Substitutions in a nanobody directed at an Aeromicrobium WYL domain-containing protein

Target, the Aeromicrobium WYL domain-containing protein or a domain of it: MTSEVMIDERIAYAIEHRRQLEIRYVVGPQSRGPRVVNPHVVFTASTGALSLHAVQVSGFSSSGLEAPAWRSFDLARVWVIKLLDTTFEIDEELNLSNGELYTEIHLAVGS

Starting nanobody, numbered sequentially along the chain, as is the target: QVQLAETGGGLVQPGGARTLSCAASESISSFFLMGWYRQAPGKPRELVAEINKFGNTYYGDSLKGRFTISRDNAANTVNLQMNNLAPEDTALYYCNALGDVGGEAAEYWGQGTQVTVSS

Predicted structure:
């Protein structure tokens, strides 16, 4: 059955317009701090989970965030707080041909 | 002004079952996440179960298979079915909700309901 991917409309908008998002990633109480991310790809992971591949530029990190870092987020756990006015540049390490990471791409920057 | 009210606590025998309910003063569909935490004396508060607005559930590692969280939109409650209860399940059980109030994320807690498992 062909089904439409249901995501927070602000994620889709942010990817399309290269806008930053403020999110919380909710797995347990200690993981709920806010994060600022550059959302790049909505995809189905090899586990079957609908996921967001994004560069986290600031905010909560359980191991500490010393520099912007790629993160994969299970979208069932992503709580979008705010669509920010700040824009971002597409990260040069983005590889949309990475079939080991992206089982299926639903939306990506530059598309 | 958001209020969460837990019911269903009390004394239960080992191996028994109990359903906890959390009623909210606002529609439960307005929260991103609702769930249950518990705290036994001398221990940190721990996640028991949570359910997000899309119906996805997550359970604490030690509780798999015995507890089920669900939403009842008609009753406007989030319920925790607890089966095969043991003395180590004795704790104060708290309802928790996570939502956006006035443009800022906010976390709400109930007062808690005591579940005591004894022989």
């Amino acid at each position: 059955m062909t089904s439409e991917v249901m995501i927070d409309e602000r994620i889709a908008y942010a990817i399309e317009h290269r806008r930053q998002l403020e999110i919380r990633y909710v797995v347990g109480p200690q993981s709920r701090g806010p994060r600022v991310v550059n959302p790049h790809v909505v995809f189905t992971a090899s586990t079957g989970a609908l996921s967001l591949h994004a560069v986290q530029v600031s905010g909560f990190s359980s191991s500490g965030l010393e520099a912007p870092a790629w993160r994969s987020f299970d979208l069932a756990r992503v709580w979008v707080i705010k669509l920010l006015d700040t824009t971002f540049e597409i990260d040069e390490e983005l590889n949309l041909s990475n079939g080991e990471l992206y089982t299926e791409i639903h939306l990506a920057v530059g598309s | 002004q958001v209020q969460l009210a837990e019911t269903g606590g009390g004394l239960v025998q080992p191996g028994g079952a109990r359903t906890l309910s959390c009623a909210a003063s606002e529609s439960i569909s307005s929260f991103f996440l609702m769930g249950w935490y518990r705290q036994a004396p001398g221990k940190p508060r721990e996640l028991v179960a949570e359910i997000n607005k899309f119906g996805n559930t997550y359970y604490g590692d030690s509780l798999k298979g015995r507890f089920t969280i669900s939403r009842d939109n008609a009753a406007n409650t989030v319920n925790l079915q607890m089966n095969n209860l043991a003395p180590e399940d004795t704790a104060l059980y708290y309802c928790n909700a996570l939502g956006d109030v006035g443009g800022e994320a906010a976390e709400y807690w109930g007062q808690g309901t005591q579940v005591t498992v004894s022989s």

Every structure and binding outcome described here is a computational prediction, not a measurement.

The first design carries G55D/D100I. Binder G55, in CDR2, has no steady target contact, and D100, in CDR3, only grazes target W79 and I81. Once the pair is introduced, the nanobody becomes a much tighter predicted binder, and this variant becomes the working design. I100 packs against W79 and I81, while D55 still makes no steady contact. Elsewhere, binder E50 and Y58 gain contacts with target G28, and binder F54 with A76, while binder Y37 and E107 release target R32 and Y37 also leaves P29. Isoleucine probably suits the nonpolar strand residues better than a carboxylate does, although neither substitution is tested alone.

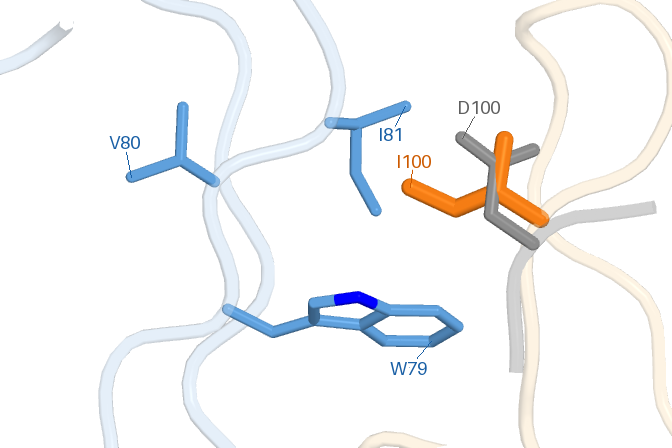
D100I beside target W79, V80 and I81, with the old side chain gray, the new one orange and target residues blue. In every panel, a dashed line is a polar contact in that particular model; the text counts only contacts that most of the models share.

The next design, F32L/L33D, alters CDR1, where F32 lies against target V26, R77, V78 and W79, and L33 brushes V26 and R32. Taken together, the substitutions appear to disfavor predicted binding strongly and are discarded. The variant has no reliable bound model. A smaller side chain at 32 and a charge beside V26 could each contribute.

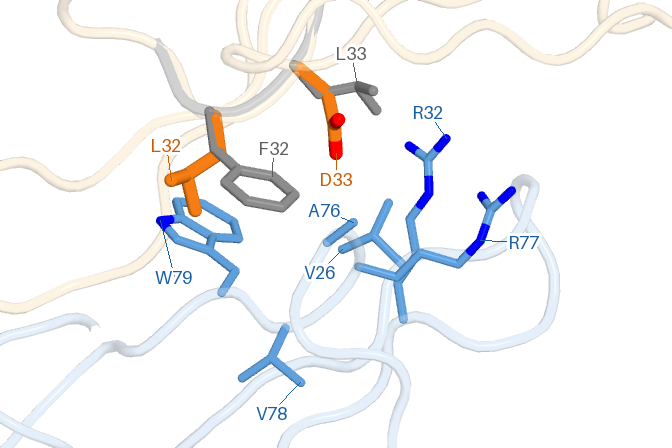
F32L/L33D overlaid on the working design's pose, near target V26, R32 and A76 to W79.

N56Y replaces a CDR2 asparagine that makes only marginal contact with target A76. The modelled interaction gains strength over the working design, and N56Y is carried forward. The tyrosine packs against both A76 and R77, and its broad ring likely covers more of this helical patch than the short amide can.

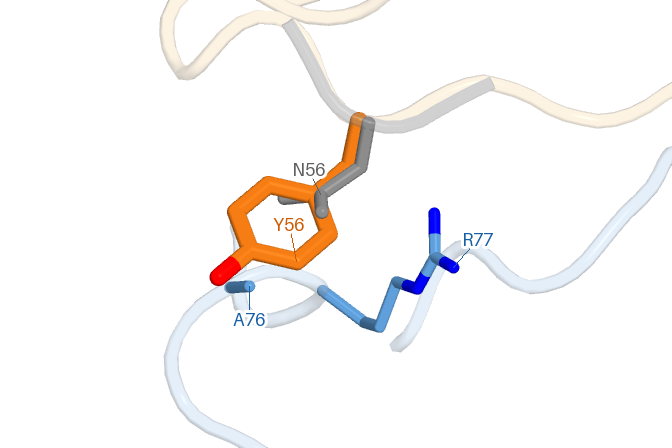
N56Y beside target A76 and R77.

G103R/A105V enlarges two CDR3 residues: G103 sits at the edge of target I81 and K82, and A105 rests on R24 and W79. In the working design, this pair is predicted to be highly unfavorable to binding, and it is dropped. No dependable pose emerges. Arginine may be repelled by K82, and the branched valine may crowd W79, but the two effects cannot be separated.

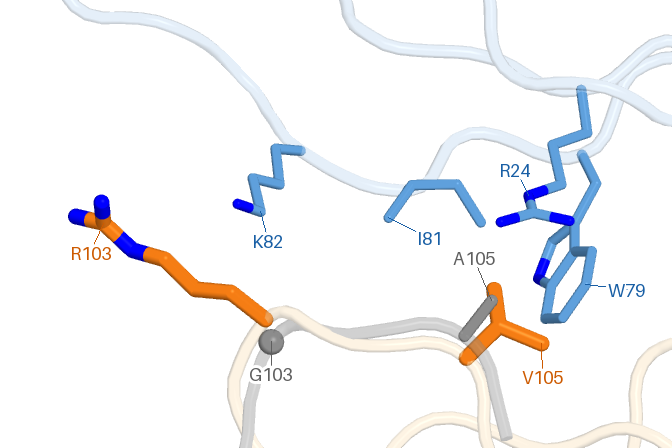
G103R/A105V overlaid on the working design's pose, near target R24, W79, I81 and K82.

L33Q/A105H changes the leucine that now packs on target V26 and the alanine against R24 and W79. With both introduced, the nanobody is expected to be a far weaker binder, so neither is kept. The complex cannot be modelled with confidence. Either a polar amide beside V26 or a bulky ring in place of a methyl group might be responsible.

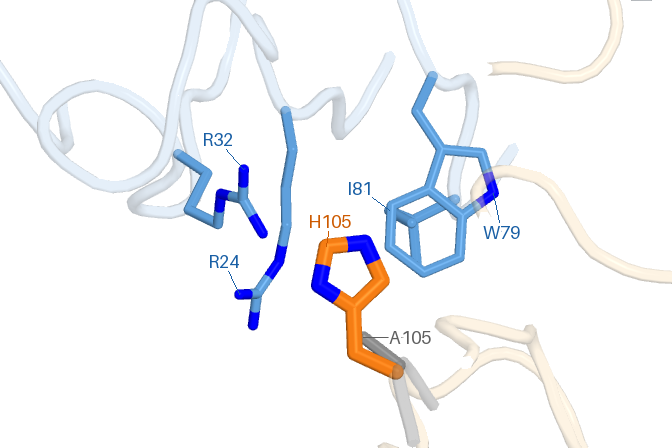
The A105H substitution overlaid on the working design's pose, near target R24, R32, W79 and I81.

Y58W enlarges a CDR2 ring that lies on target V27 and G28. On its own, it appears roughly neutral for predicted binding, and Y58 stays. The tryptophan packs on target R77 instead, binder Y56 loses its contact with that arginine, and binder Y37 regains target P29. The gains and losses seem to cancel.

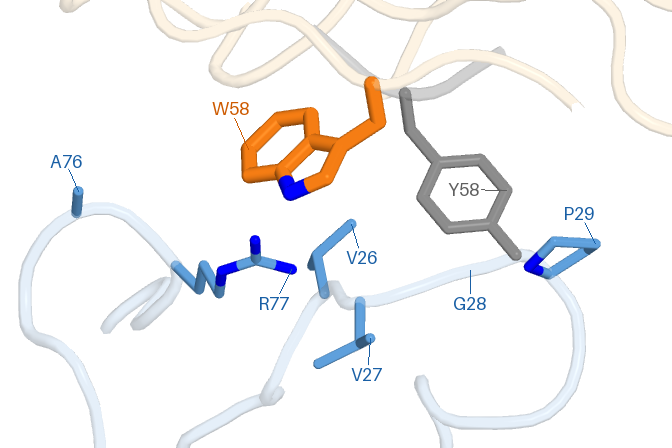
Y58W with target V26 to P29, A76 and R77.

F32N puts a small amide in place of the binder ring that contacts target V26, R77, V78 and W79. The computed interaction loses a great deal of strength against the working design, which is retained. The variant cannot be placed reliably on the target. Asparagine presumably lacks the size and flat nonpolar face needed to span these residues.

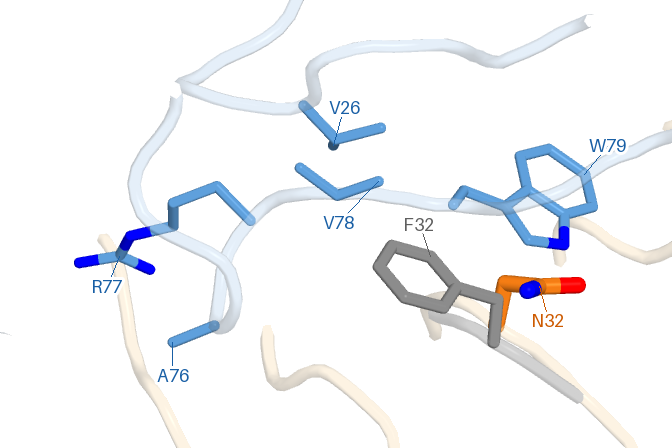
F32N overlaid on the working design's pose, near target V26 and A76 to W79.

F54M exchanges a CDR2 phenylalanine, packed on target A76, for a flexible nonpolar chain. In the models, it seems very unfavorable to binding, and it is set aside. No convincing complex is obtained. The rigid ring may matter more than hydrophobicity alone, though so modest a contact does not fully explain the size of the loss.

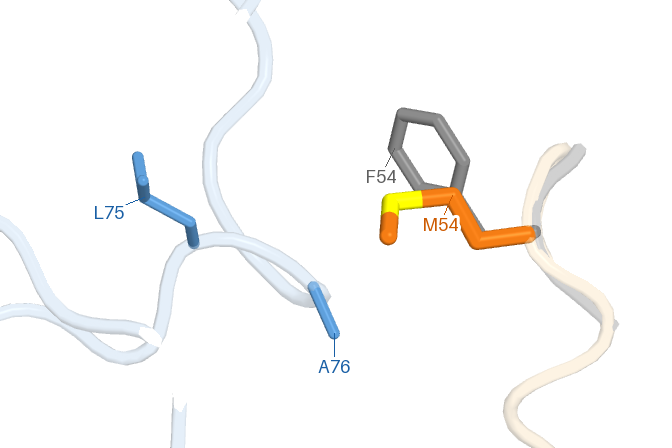
F54M overlaid on the working design's pose, near target L75 and A76.

E104F removes a CDR3 glutamate that forms a salt bridge with target K82 but also lies near the like-charged target E22. Once it is introduced, the nanobody becomes a much weaker predicted binder, and E104 is kept. The bound arrangement is uncertain. The pairing with K82 may be worth more than any repulsion from E22, or the ring may fit this charged site poorly.

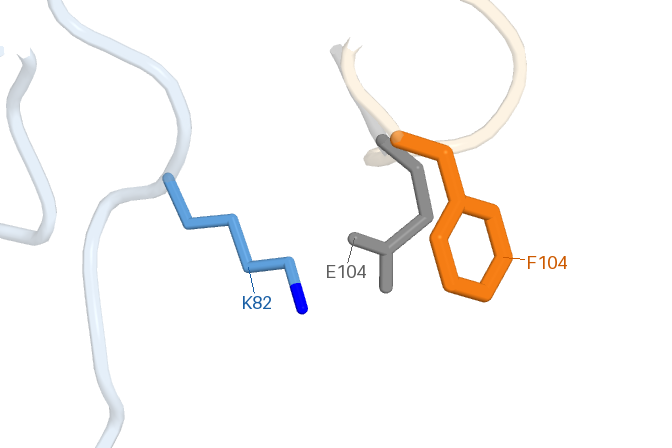
E104F overlaid on the working design's pose, near target K82.

Y56R/I100D replaces the tyrosine on target A76 and R77 and the isoleucine on W79 and I81. Together, the changes appear to disfavor modelled binding, and they are not adopted. Binder R56 still packs on A76 and R77 and forms a salt bridge with target D74, but it brings its positive charge close to that of R77. Binder D100 only skims target R10, W79 and I81. The lost packing at 100 is consistent with the first design, although repulsion at 56 may share in the decline.

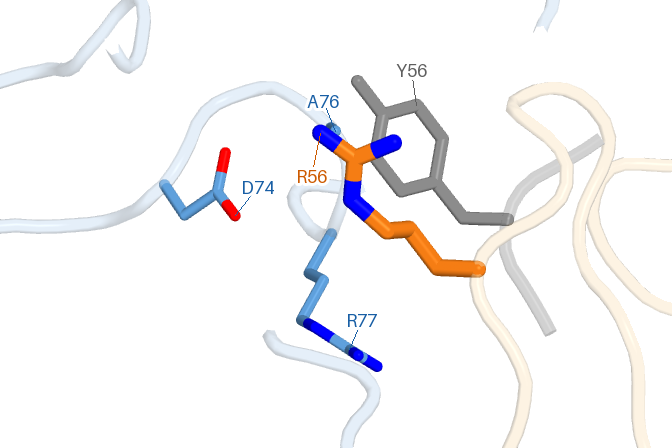
The Y56R substitution beside target D74, A76 and R77.

A105R changes only the binder alanine that rests on target R24 and W79. The predicted interaction is far weaker than that of the working design, so the alanine remains. Modelling yields no trustworthy pose. Repulsion from R24 is plausible, but limited room would also fit the valine and histidine variants, with the caveat that each of those carries another substitution.

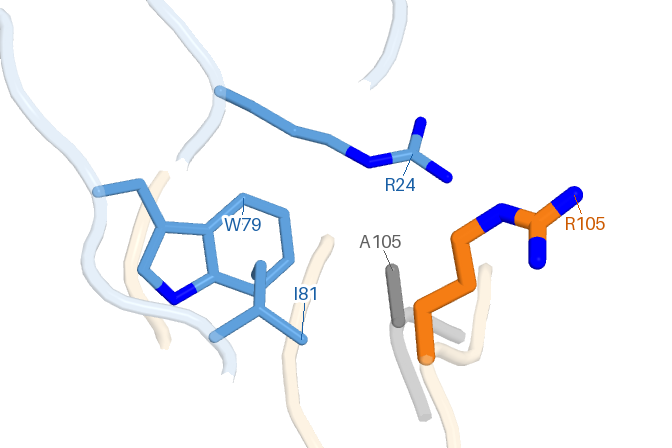
A105R overlaid on the working design's pose, near target R24, W79 and I81.

F54D/Y58N makes two CDR2 aromatics small and polar; F54 contacts target A76, and Y58 contacts V27 and G28. This combination seems highly unfavorable to computed binding and is discarded. No bound position is well supported. Lost ring packing is a likely cause, but since even F54M is poorly tolerated, the result says little about Y58N itself.

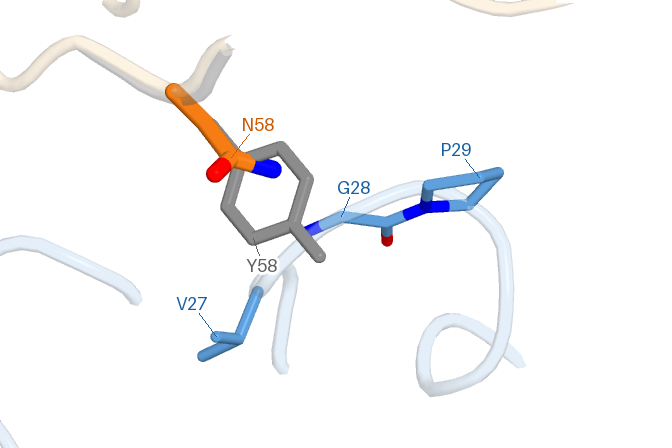
The Y58N substitution overlaid on the working design's pose, near target V27, G28 and P29.

L33V/F54Y shortens the leucine on target V26 and adds a hydroxyl to the ring on A76. With these in place, the nanobody becomes a tighter predicted binder, and both enter the working design. V33 still packs on V26, while Y54 keeps A76 and also reaches target V5. Binder Y37 recovers its hydrogen bond and E107 its salt bridge to target R32, and binder T57 gains a backbone hydrogen bond to R77. Keeping the nonpolar and aromatic character while adjusting shape may let the binder seat better, though neither substitution can be credited individually.

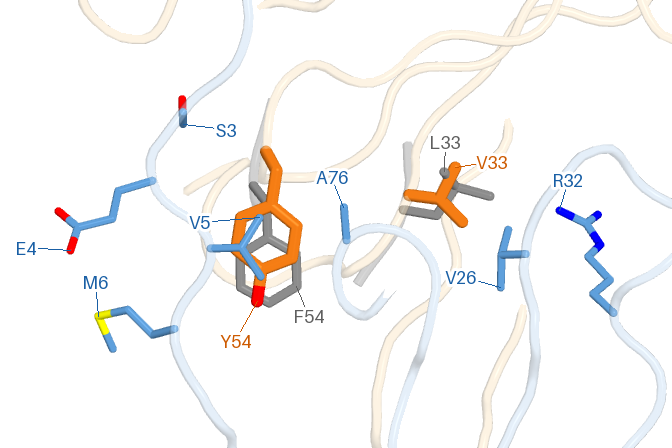
L33V/F54Y with target S3 to M6, V26, R32 and A76.

F32L is now made without a partner, at the binder ring that still contacts target V26, R77, V78 and W79. Taken on its own, it appears to disfavor predicted binding strongly, and F32 is retained. The variant lacks a credible pose. Leucine is nonpolar yet fares as poorly as asparagine, which suggests that the site needs the ring's size and shape. This change could also account for the F32L/L33D result.

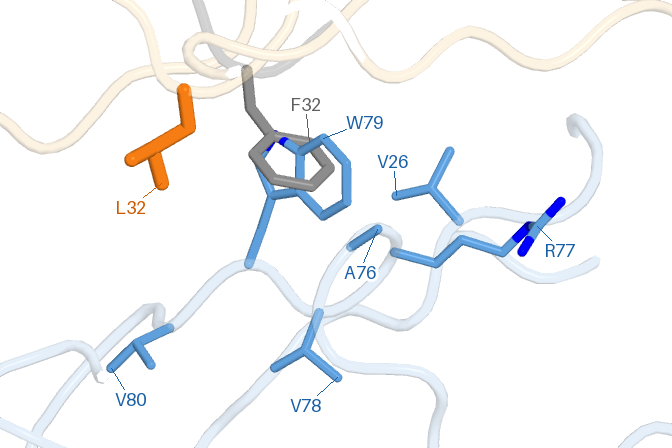
F32L with target V26 and A76 to V80.

L98D places a carboxylate in CDR3, where the leucine packs on target R32 and W79. The modelled interaction is much weaker than the working design's, and the substitution is dropped. D98 forms a salt bridge with R32 and still touches W79. However, binder Y37 loses its hydrogen bond to R32, I100 its packing on I81, and E104 its salt bridge to K82. A charge against the tryptophan probably unsettles the loop, at a cost the new ion pair does not repay.

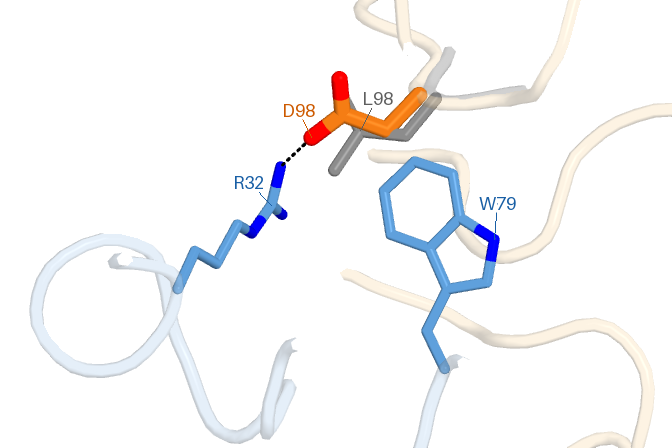
L98D beside target R32 and W79.

E50M replaces the CDR2 glutamate that forms a salt bridge with target R32 and a hydrogen bond to the backbone of G28. In the working design, it is predicted to be unfavorable to binding, and E50 stays. Methionine merely packs on G28. Binder Y58 picks up target P29, but T57 loses its backbone hydrogen bond to R77. Nonpolar contact apparently cannot replace the carboxylate's polar interactions.

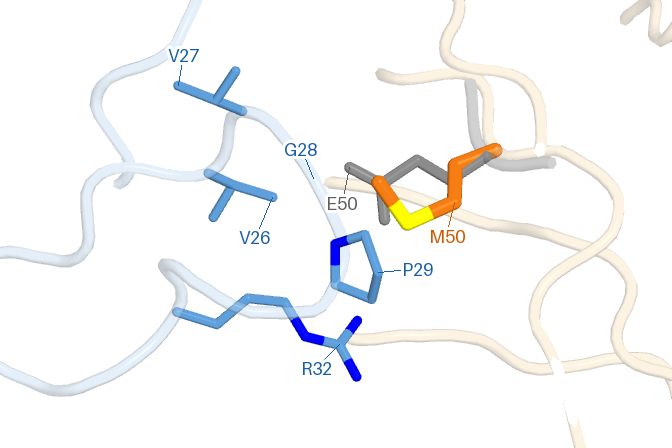
E50M with target V26 to P29 and R32.

The best design overall is L33V/F54Y/G55D/N56Y/D100I. It is predicted to bind far better than the starting nanobody, through a confidently modelled interface in which binder D55 now hydrogen-bonds to target S3.

Final sequence: QVQLAETGGGLVQPGGARTLSCAASESISSFFVMGWYRQAPGKPRELVAEINKYDYTYYGDSLKGRFTISRDNAANTVNLQMNNLAPEDTALYYCNALGIVGGEAAEYWGQGTQVTVSS

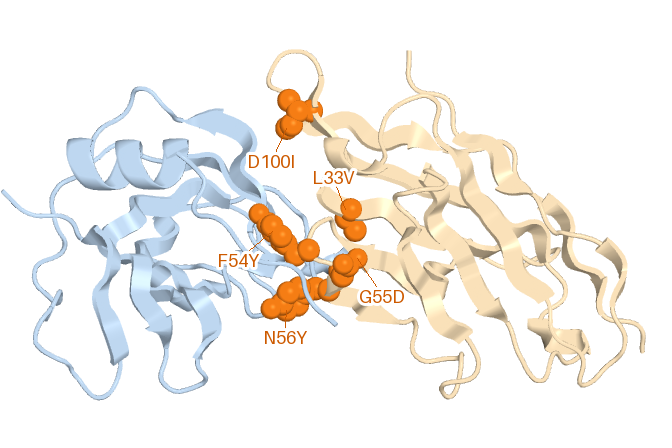
The final complex, with the target pale blue, the binder pale orange and side chains that differ from the start as orange spheres.

Against this target, the predictions favor nonpolar coverage of the surface around V26, W79 and I81. On the binder, this means phenylalanine at 32, leucine at 98 and small alanine at 105 and, on evidence from paired substitutions, valine at 33 and isoleucine at 100. Aromatic rings at binder 54 and 56 suit target A76 and V5, while 58 accepts tyrosine or tryptophan. Glutamates at binder 50 and 104 complement target R32 and K82, with binder Y37 and E107 also engaging R32. The models argue against removing those two glutamates, losing the rings at 32 or 54, enlarging 105, or putting acidic side chains against W79, even where this offers a new salt bridge.